Scientist: The target is the bacterial Phage-Barnase-EndoU-ColicinE5/D-RelE like nuclease 2 domain-containing protein: MITLFPCPYLQREVILTLEREQHITERHPDLLPQYKQYLAETLLKPLLMRRSRRANNALLFSRWFDEIRRGHYVVISVITDTVPNIHPWIITAHLSRRMSKGDIIWQRL

The starting binder is this nanobody, numbered sequentially along its chain: AVQLQASGGGFVQPGGSLRLSCAASGFTFSKRIMGWFRQAPGKEREFVSAIGRNSGSTFYADSVKGRFTISRDNSKNTVYLQMNSLRAEDTATYYCAAEKNTDYFDSNDEDLLYWGQGTQVTVSS

Colleague: All structures and effects on binding here come from prediction, not laboratory measurement.

Scientist: The first step puts methionine in place of the binder's Tyr104 and tyrosine in place of Asn108, both in CDR3. Tyr104 lies against target Thr3, Phe5, Lys36, Gln37 and Ala40, and Asn108 against target Met1. Should I worry about binding?

Colleague: Yes, it is predicted to worsen sharply, and the binder has no reliable placement. Methionine may not fill the space of the broad ring, though either replacement could be responsible.

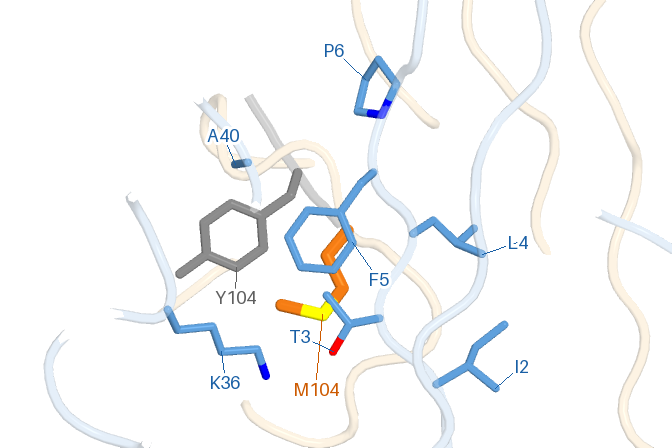
Methionine (orange) in place of Tyr104 (gray), overlaid on the baseline pose, with target residues including Thr3, Phe5, Lys36 and Ala40 (blue). Throughout, dashed lines are the polar contacts of just the one model drawn; the discussion ignores those that don't recur across predictions.

Scientist: Would phenylalanine in place of Tyr104, with valine in place of Phe105, mature affinity? Phe105 rests on target Leu4, and their backbones share a hydrogen bond.

Colleague: No, predicted affinity erodes severely, and no dependable complex emerges. The loss of a hydroxyl at 104, a ring at 105, or both could be the cause.

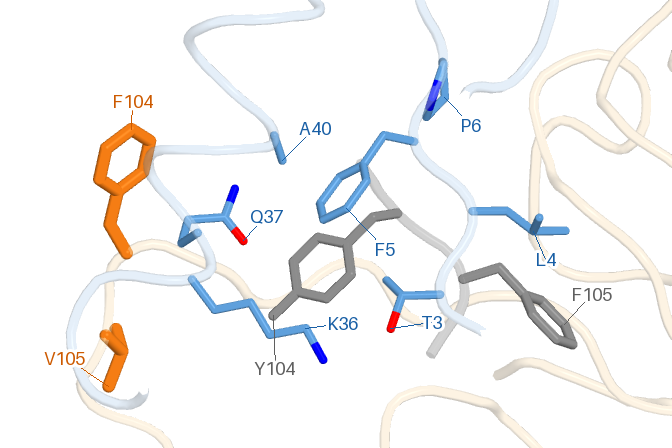
Phenylalanine and valine in place of Tyr104 and Phe105, overlaid on the baseline pose, near target Leu4, Phe5 and Lys36.

Scientist: In CDR2, Ala50 only grazes target Leu4. Would tyrosine in its place hurt how the binder sticks?

Colleague: Yes, it's predicted to hurt badly. The binding geometry becomes uncertain, perhaps because so large a ring has no room there.

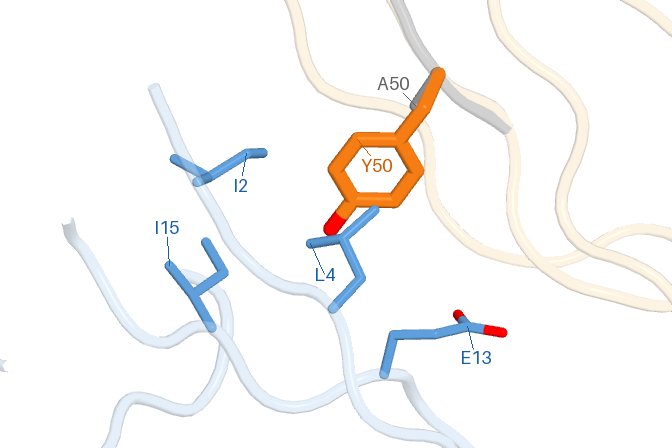
Tyrosine in place of Ala50, overlaid on the baseline pose, with target Ile2, Leu4, Glu13 and Ile15.

Scientist: How does tyrosine in place of Thr102, a CDR3 residue that brushes target Ala40, compare with the baseline?

Colleague: It falls far short in predicted affinity. There is no trustworthy arrangement to inspect, but extra bulk might disturb the loop leading into binder Tyr104.

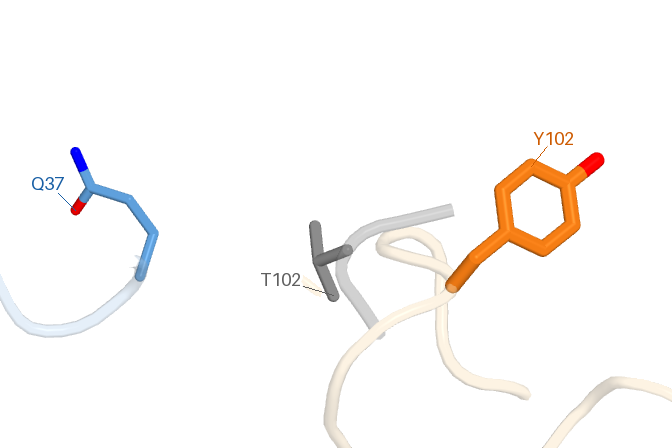
Tyrosine in place of Thr102, with target Gln37.

Scientist: What is your verdict on valine in place of Phe105 alone, at that contact with target Leu4: help, hindrance or neither?

Colleague: A major hindrance in the prediction, with no convincing docking even though binder Tyr104 is intact. Valine could in principle make the same backbone bond, so the ring probably matters for packing or loop shape.

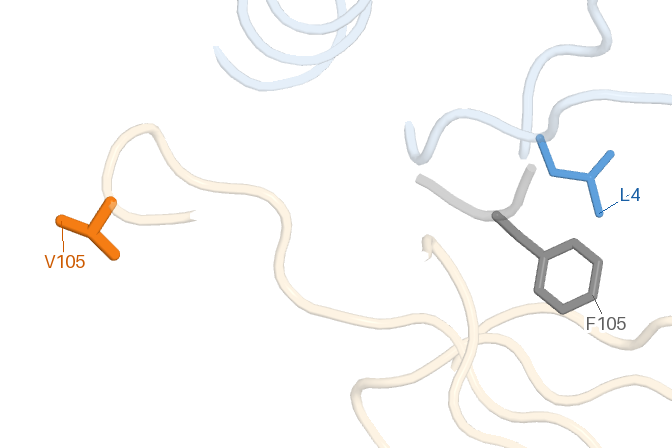
Valine in place of Phe105, overlaid on the baseline pose, with target Leu4.

Scientist: Next is asparagine in place of Asp103, which sits in CDR3 against target Leu44. Should I worry about binding?

Colleague: No, it is predicted to improve greatly, and this becomes the baseline. Asn103 keeps the Leu44 contact and forms a hydrogen bond with target Glu41. That bond isn't present in every model, so the likelier benefit is removing a negative charge near the glutamate while keeping the side chain's size.

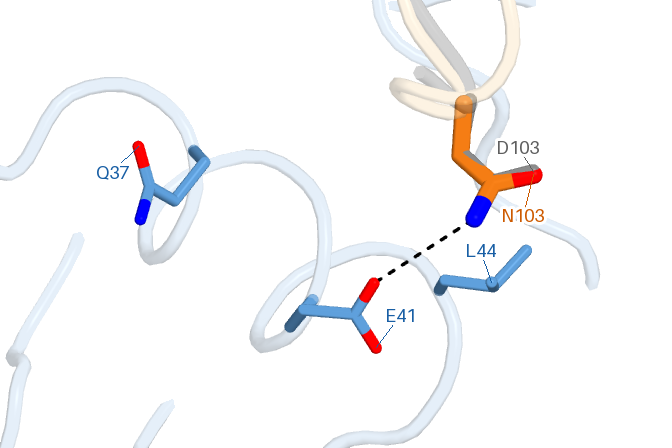
Asparagine in place of Asp103, with target Gln37, Glu41 and Leu44.

Scientist: Ser57 in CDR2 hydrogen-bonds to target Glu13. Would threonine in its place count as affinity maturation?

Colleague: No, predicted affinity stays about flat, so serine remains. Threonine loses the bond and only skims target Glu13 and His87, which suggests that bond contributes little.

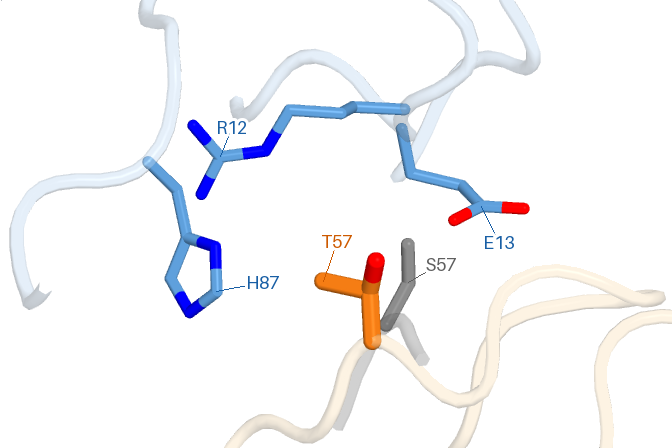
Threonine in place of Ser57, with target Arg12, Glu13 and His87.

Scientist: Would glycine in place of Lys100, with histidine in place of Thr102, hurt binding? In CDR3, Lys100 has no lasting target contact, and Thr102 just reaches target Ala40.

Colleague: Yes, the pair is predicted to hurt a great deal, leaving the binder's position unresolved. The earlier tyrosine result makes a ring at 102 suspect, but this step doesn't separate the two replacements.

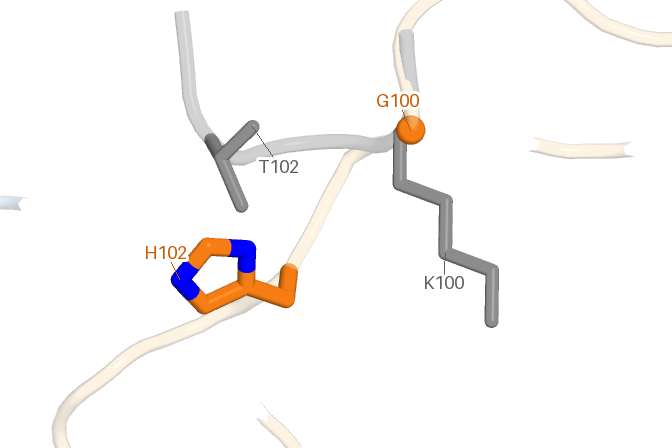
Glycine and histidine in place of Lys100 and Thr102, overlaid on the baseline pose, with no target residue close enough to draw.

Scientist: Glu110 in CDR3 also lacks a steady target contact. How does leucine in its place compare with the baseline?

Colleague: It outperforms the baseline in predicted binding and is carried forward. Leucine doesn't engage the target either, so contacts don't explain the gain. An effect on loop shape or overall charge is possible.

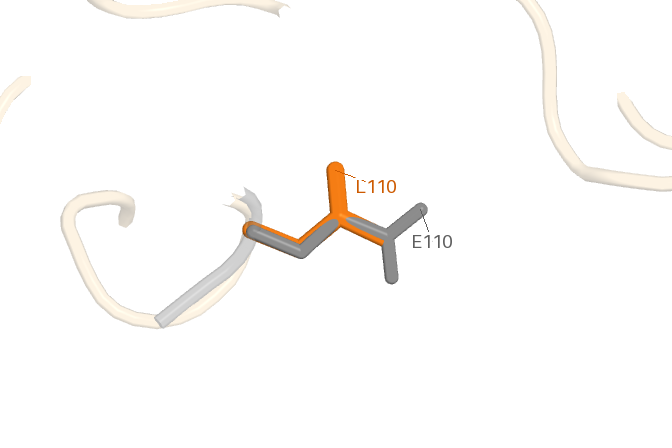
Leucine in place of Glu110, with no target residue close enough to draw.

Scientist: Is tyrosine in place of the binder's Asn103, which leans on target Leu44, a help, a hindrance or neither?

Colleague: A large predicted hindrance, although tyrosine reaches target Gln37 and Glu41 as well as Leu44. Touching more residues need not mean fitting better, and this site seems to prefer a compact, neutral, polar group.

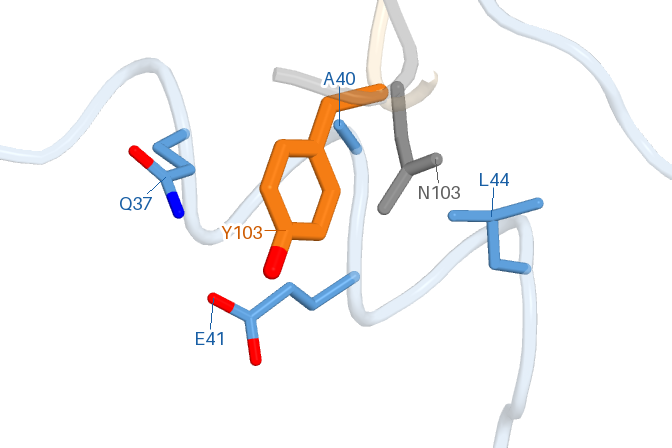
Tyrosine in place of Asn103, with target Gln37, Ala40, Glu41 and Leu44.

Scientist: Should I worry about aspartate in place of Asn108, the CDR3 residue against target Met1?

Colleague: Yes, binding is predicted to worsen. The Met1 contact survives and the shape hardly changes, which points to charge. Target Glu21 is in the vicinity and might repel aspartate.

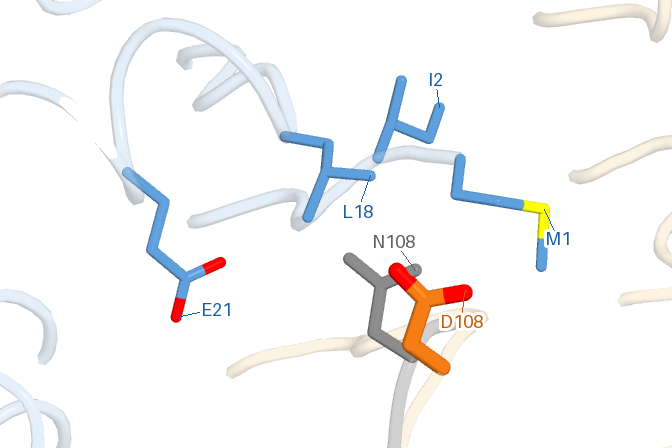
Aspartate in place of Asn108, with target Met1, Ile2, Leu18 and Glu21.

Scientist: Would lysine in place of Arg32 in CDR1, with glycine in place of Lys100 in CDR3, mature affinity? Neither original residue touches the target consistently.

Colleague: Yes, predicted affinity rises, and both join the baseline. Neither new residue makes a steady contact, so the cause is unclear and neither earns individual credit. Since glycine is tolerated here, histidine at 102 looks the likelier problem in the earlier pair.

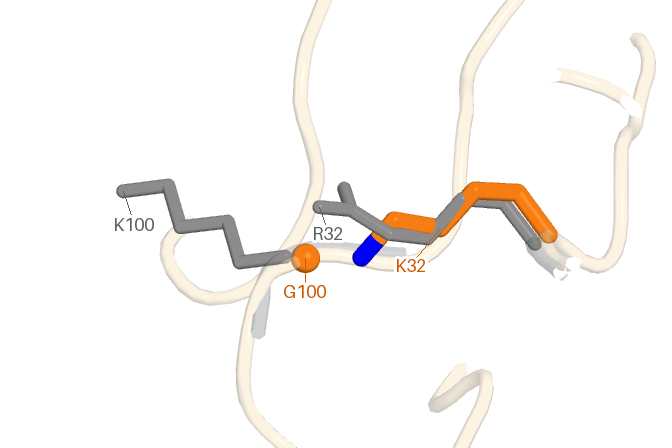
Lysine and glycine in place of Arg32 and Lys100, with no target residue close enough to draw.

Scientist: Would leucine in place of Gly52 in CDR2, with methionine in place of Asn103, hurt binding? Gly52 lightly touches target Glu13, while Asn103 meets target Leu44.

Colleague: Yes, the predicted loss is large. Leu52 presses on target Leu4 and Glu13, and Met103 on target Glu41 and Leu44. Binder Phe47 gains a contact with target Met1, and binder Arg53 trades its backbone hydrogen bond to target Glu13 for a salt bridge. Meanwhile, binder Ile33 loses target Pro6, and binder Phe59 loses target Glu13. Leucine may be pushing its neighbors out of position, though losing Asn103 could also matter.

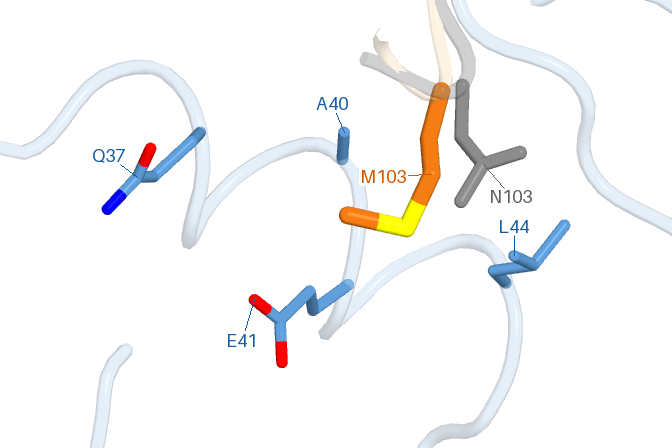
Methionine in place of Asn103, with target Gln37, Ala40, Glu41 and Leu44.

Scientist: What is your verdict on aspartate in place of Gly52, beside target Glu13, with asparagine in place of Ser107? That CDR3 serine hydrogen-bonds to the backbone of target Ile2 through both its own backbone and its hydroxyl.

Colleague: A severe hindrance to predicted binding, with no settled placement. Aspartate may repel the glutamate, and asparagine may not reproduce serine's close-range bond, but their effects can't be separated.

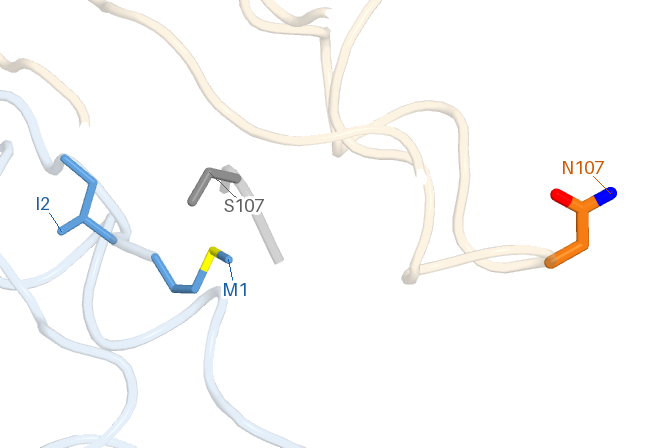
Asparagine in place of Ser107, overlaid on the baseline pose, with target Met1 and Ile2.

Scientist: Glu99 in CDR3 makes glancing contact with target Pro6. How does aspartate in its place compare with the baseline?

Colleague: It falls short in predicted affinity, and that faint contact disappears. The charge is unchanged, so glutamate's extra reach probably matters, either toward the target or within the binder.

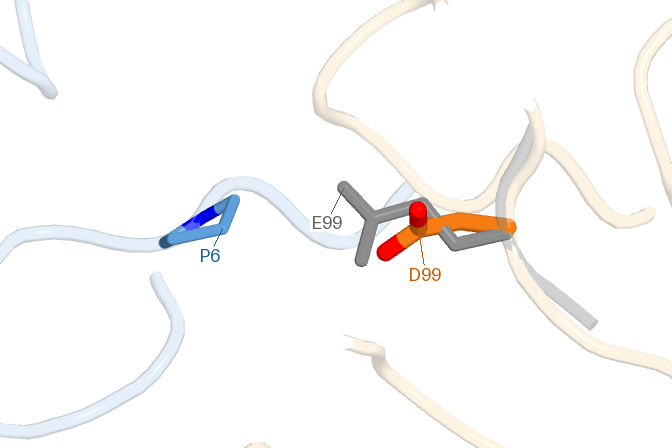
Aspartate in place of Glu99, with target Pro6.

Scientist: Should I worry about tryptophan in place of Ser107, the binder's hydrogen-bonding partner for target Ile2?

Colleague: Yes, binding is predicted to be far weaker. Tryptophan lies against target Met1, Ile2 and Leu4, but both hydrogen bonds go, and binder Phe105 loses its packing with Leu4. The bulky ring seems to displace a precise fit.

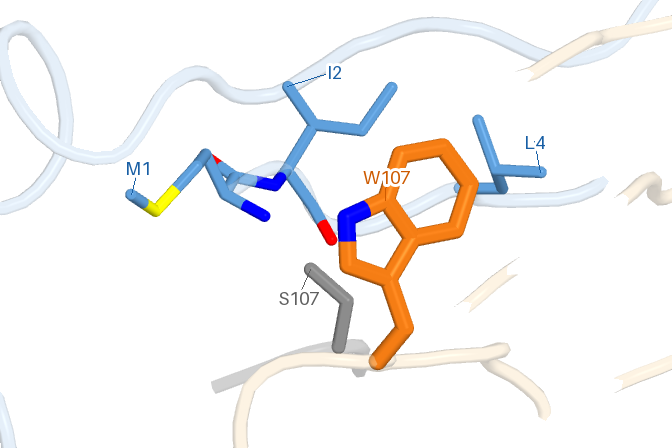
Tryptophan in place of Ser107, with target Met1, Ile2 and Leu4.

Scientist: Would valine in place of Ala50, with tyrosine in place of Ser107, mature affinity? Ala50 just reaches target Leu4, and Ser107 has its two bonds to target Ile2.

Colleague: No, predicted affinity erodes steeply. Val50 sits against target Leu4, and Tyr107 against target Met1 and Ile2, but the two bonds vanish. Binder Phe59 and Phe105 also lose their packing with target Glu13 and Leu4, respectively. The resemblance to tryptophan implicates bulk at 107, without clearing valine.

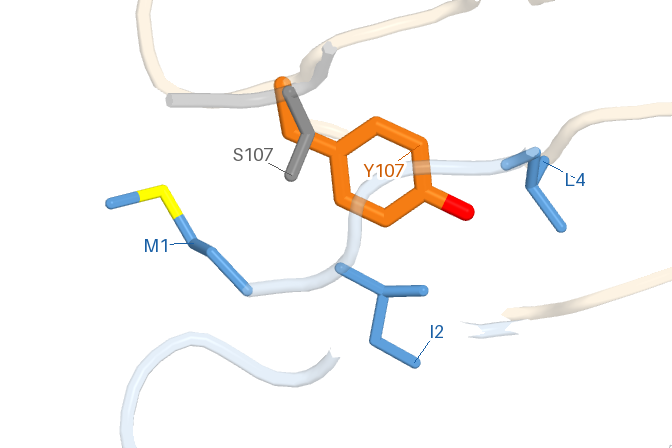
Tyrosine in place of Ser107, with target Met1, Ile2 and Leu4.

Scientist: Which design comes out best overall?

Colleague: The one with lysine in place of Arg32, glycine in place of Lys100, asparagine in place of Asp103 and leucine in place of Glu110. It has a confidently modelled interface and is predicted to bind far better than the start: AVQLQASGGGFVQPGGSLRLSCAASGFTFSKKIMGWFRQAPGKEREFVSAIGRNSGSTFYADSVKGRFTISRDNSKNTVYLQMNSLRAEDTATYYCAAEGNTNYFDSNDLDLLYWGQGTQVTVSS

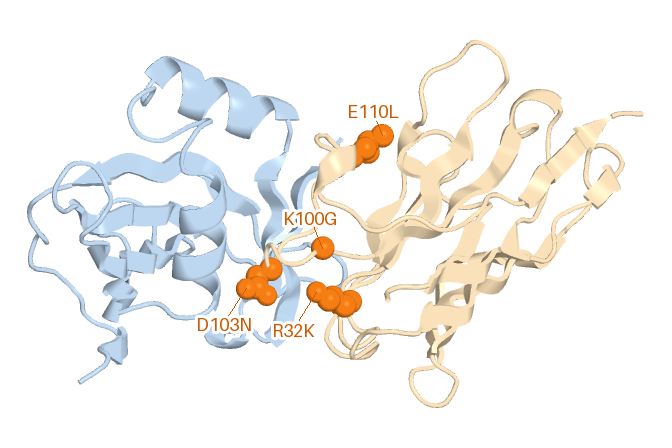
The whole final complex, with the target pale blue, the binder pale orange and side chains that differ from the start as orange spheres.

Scientist: What does this target want from a binder?

Colleague: The predictions favor a CDR3 that pairs with the backbone of the target's first strand, using a small serine at 107 opposite target Ile2 and an aromatic phenylalanine at 105 opposite target Leu4. Binder Tyr104 spans that strand and the helix bearing target Lys36, which forms a salt bridge with binder Asp106. Neutral asparagine is preferred at 103 and 108. Binder Ile33, Arg53 and Phe59 cover the patch around target Leu4, Pro6 and Glu13, though no step tests them.

Away from the contacts, the predictions favor binder Leu110 and the Lys32 and Gly100 pair. They argue against negative charge at 103 or 108, shortening Glu99 or Phe105, and large rings at 50, 102, 103 or 107. Keeping binder Gly52 and Tyr104 also looks prudent, though that evidence comes only from paired replacements.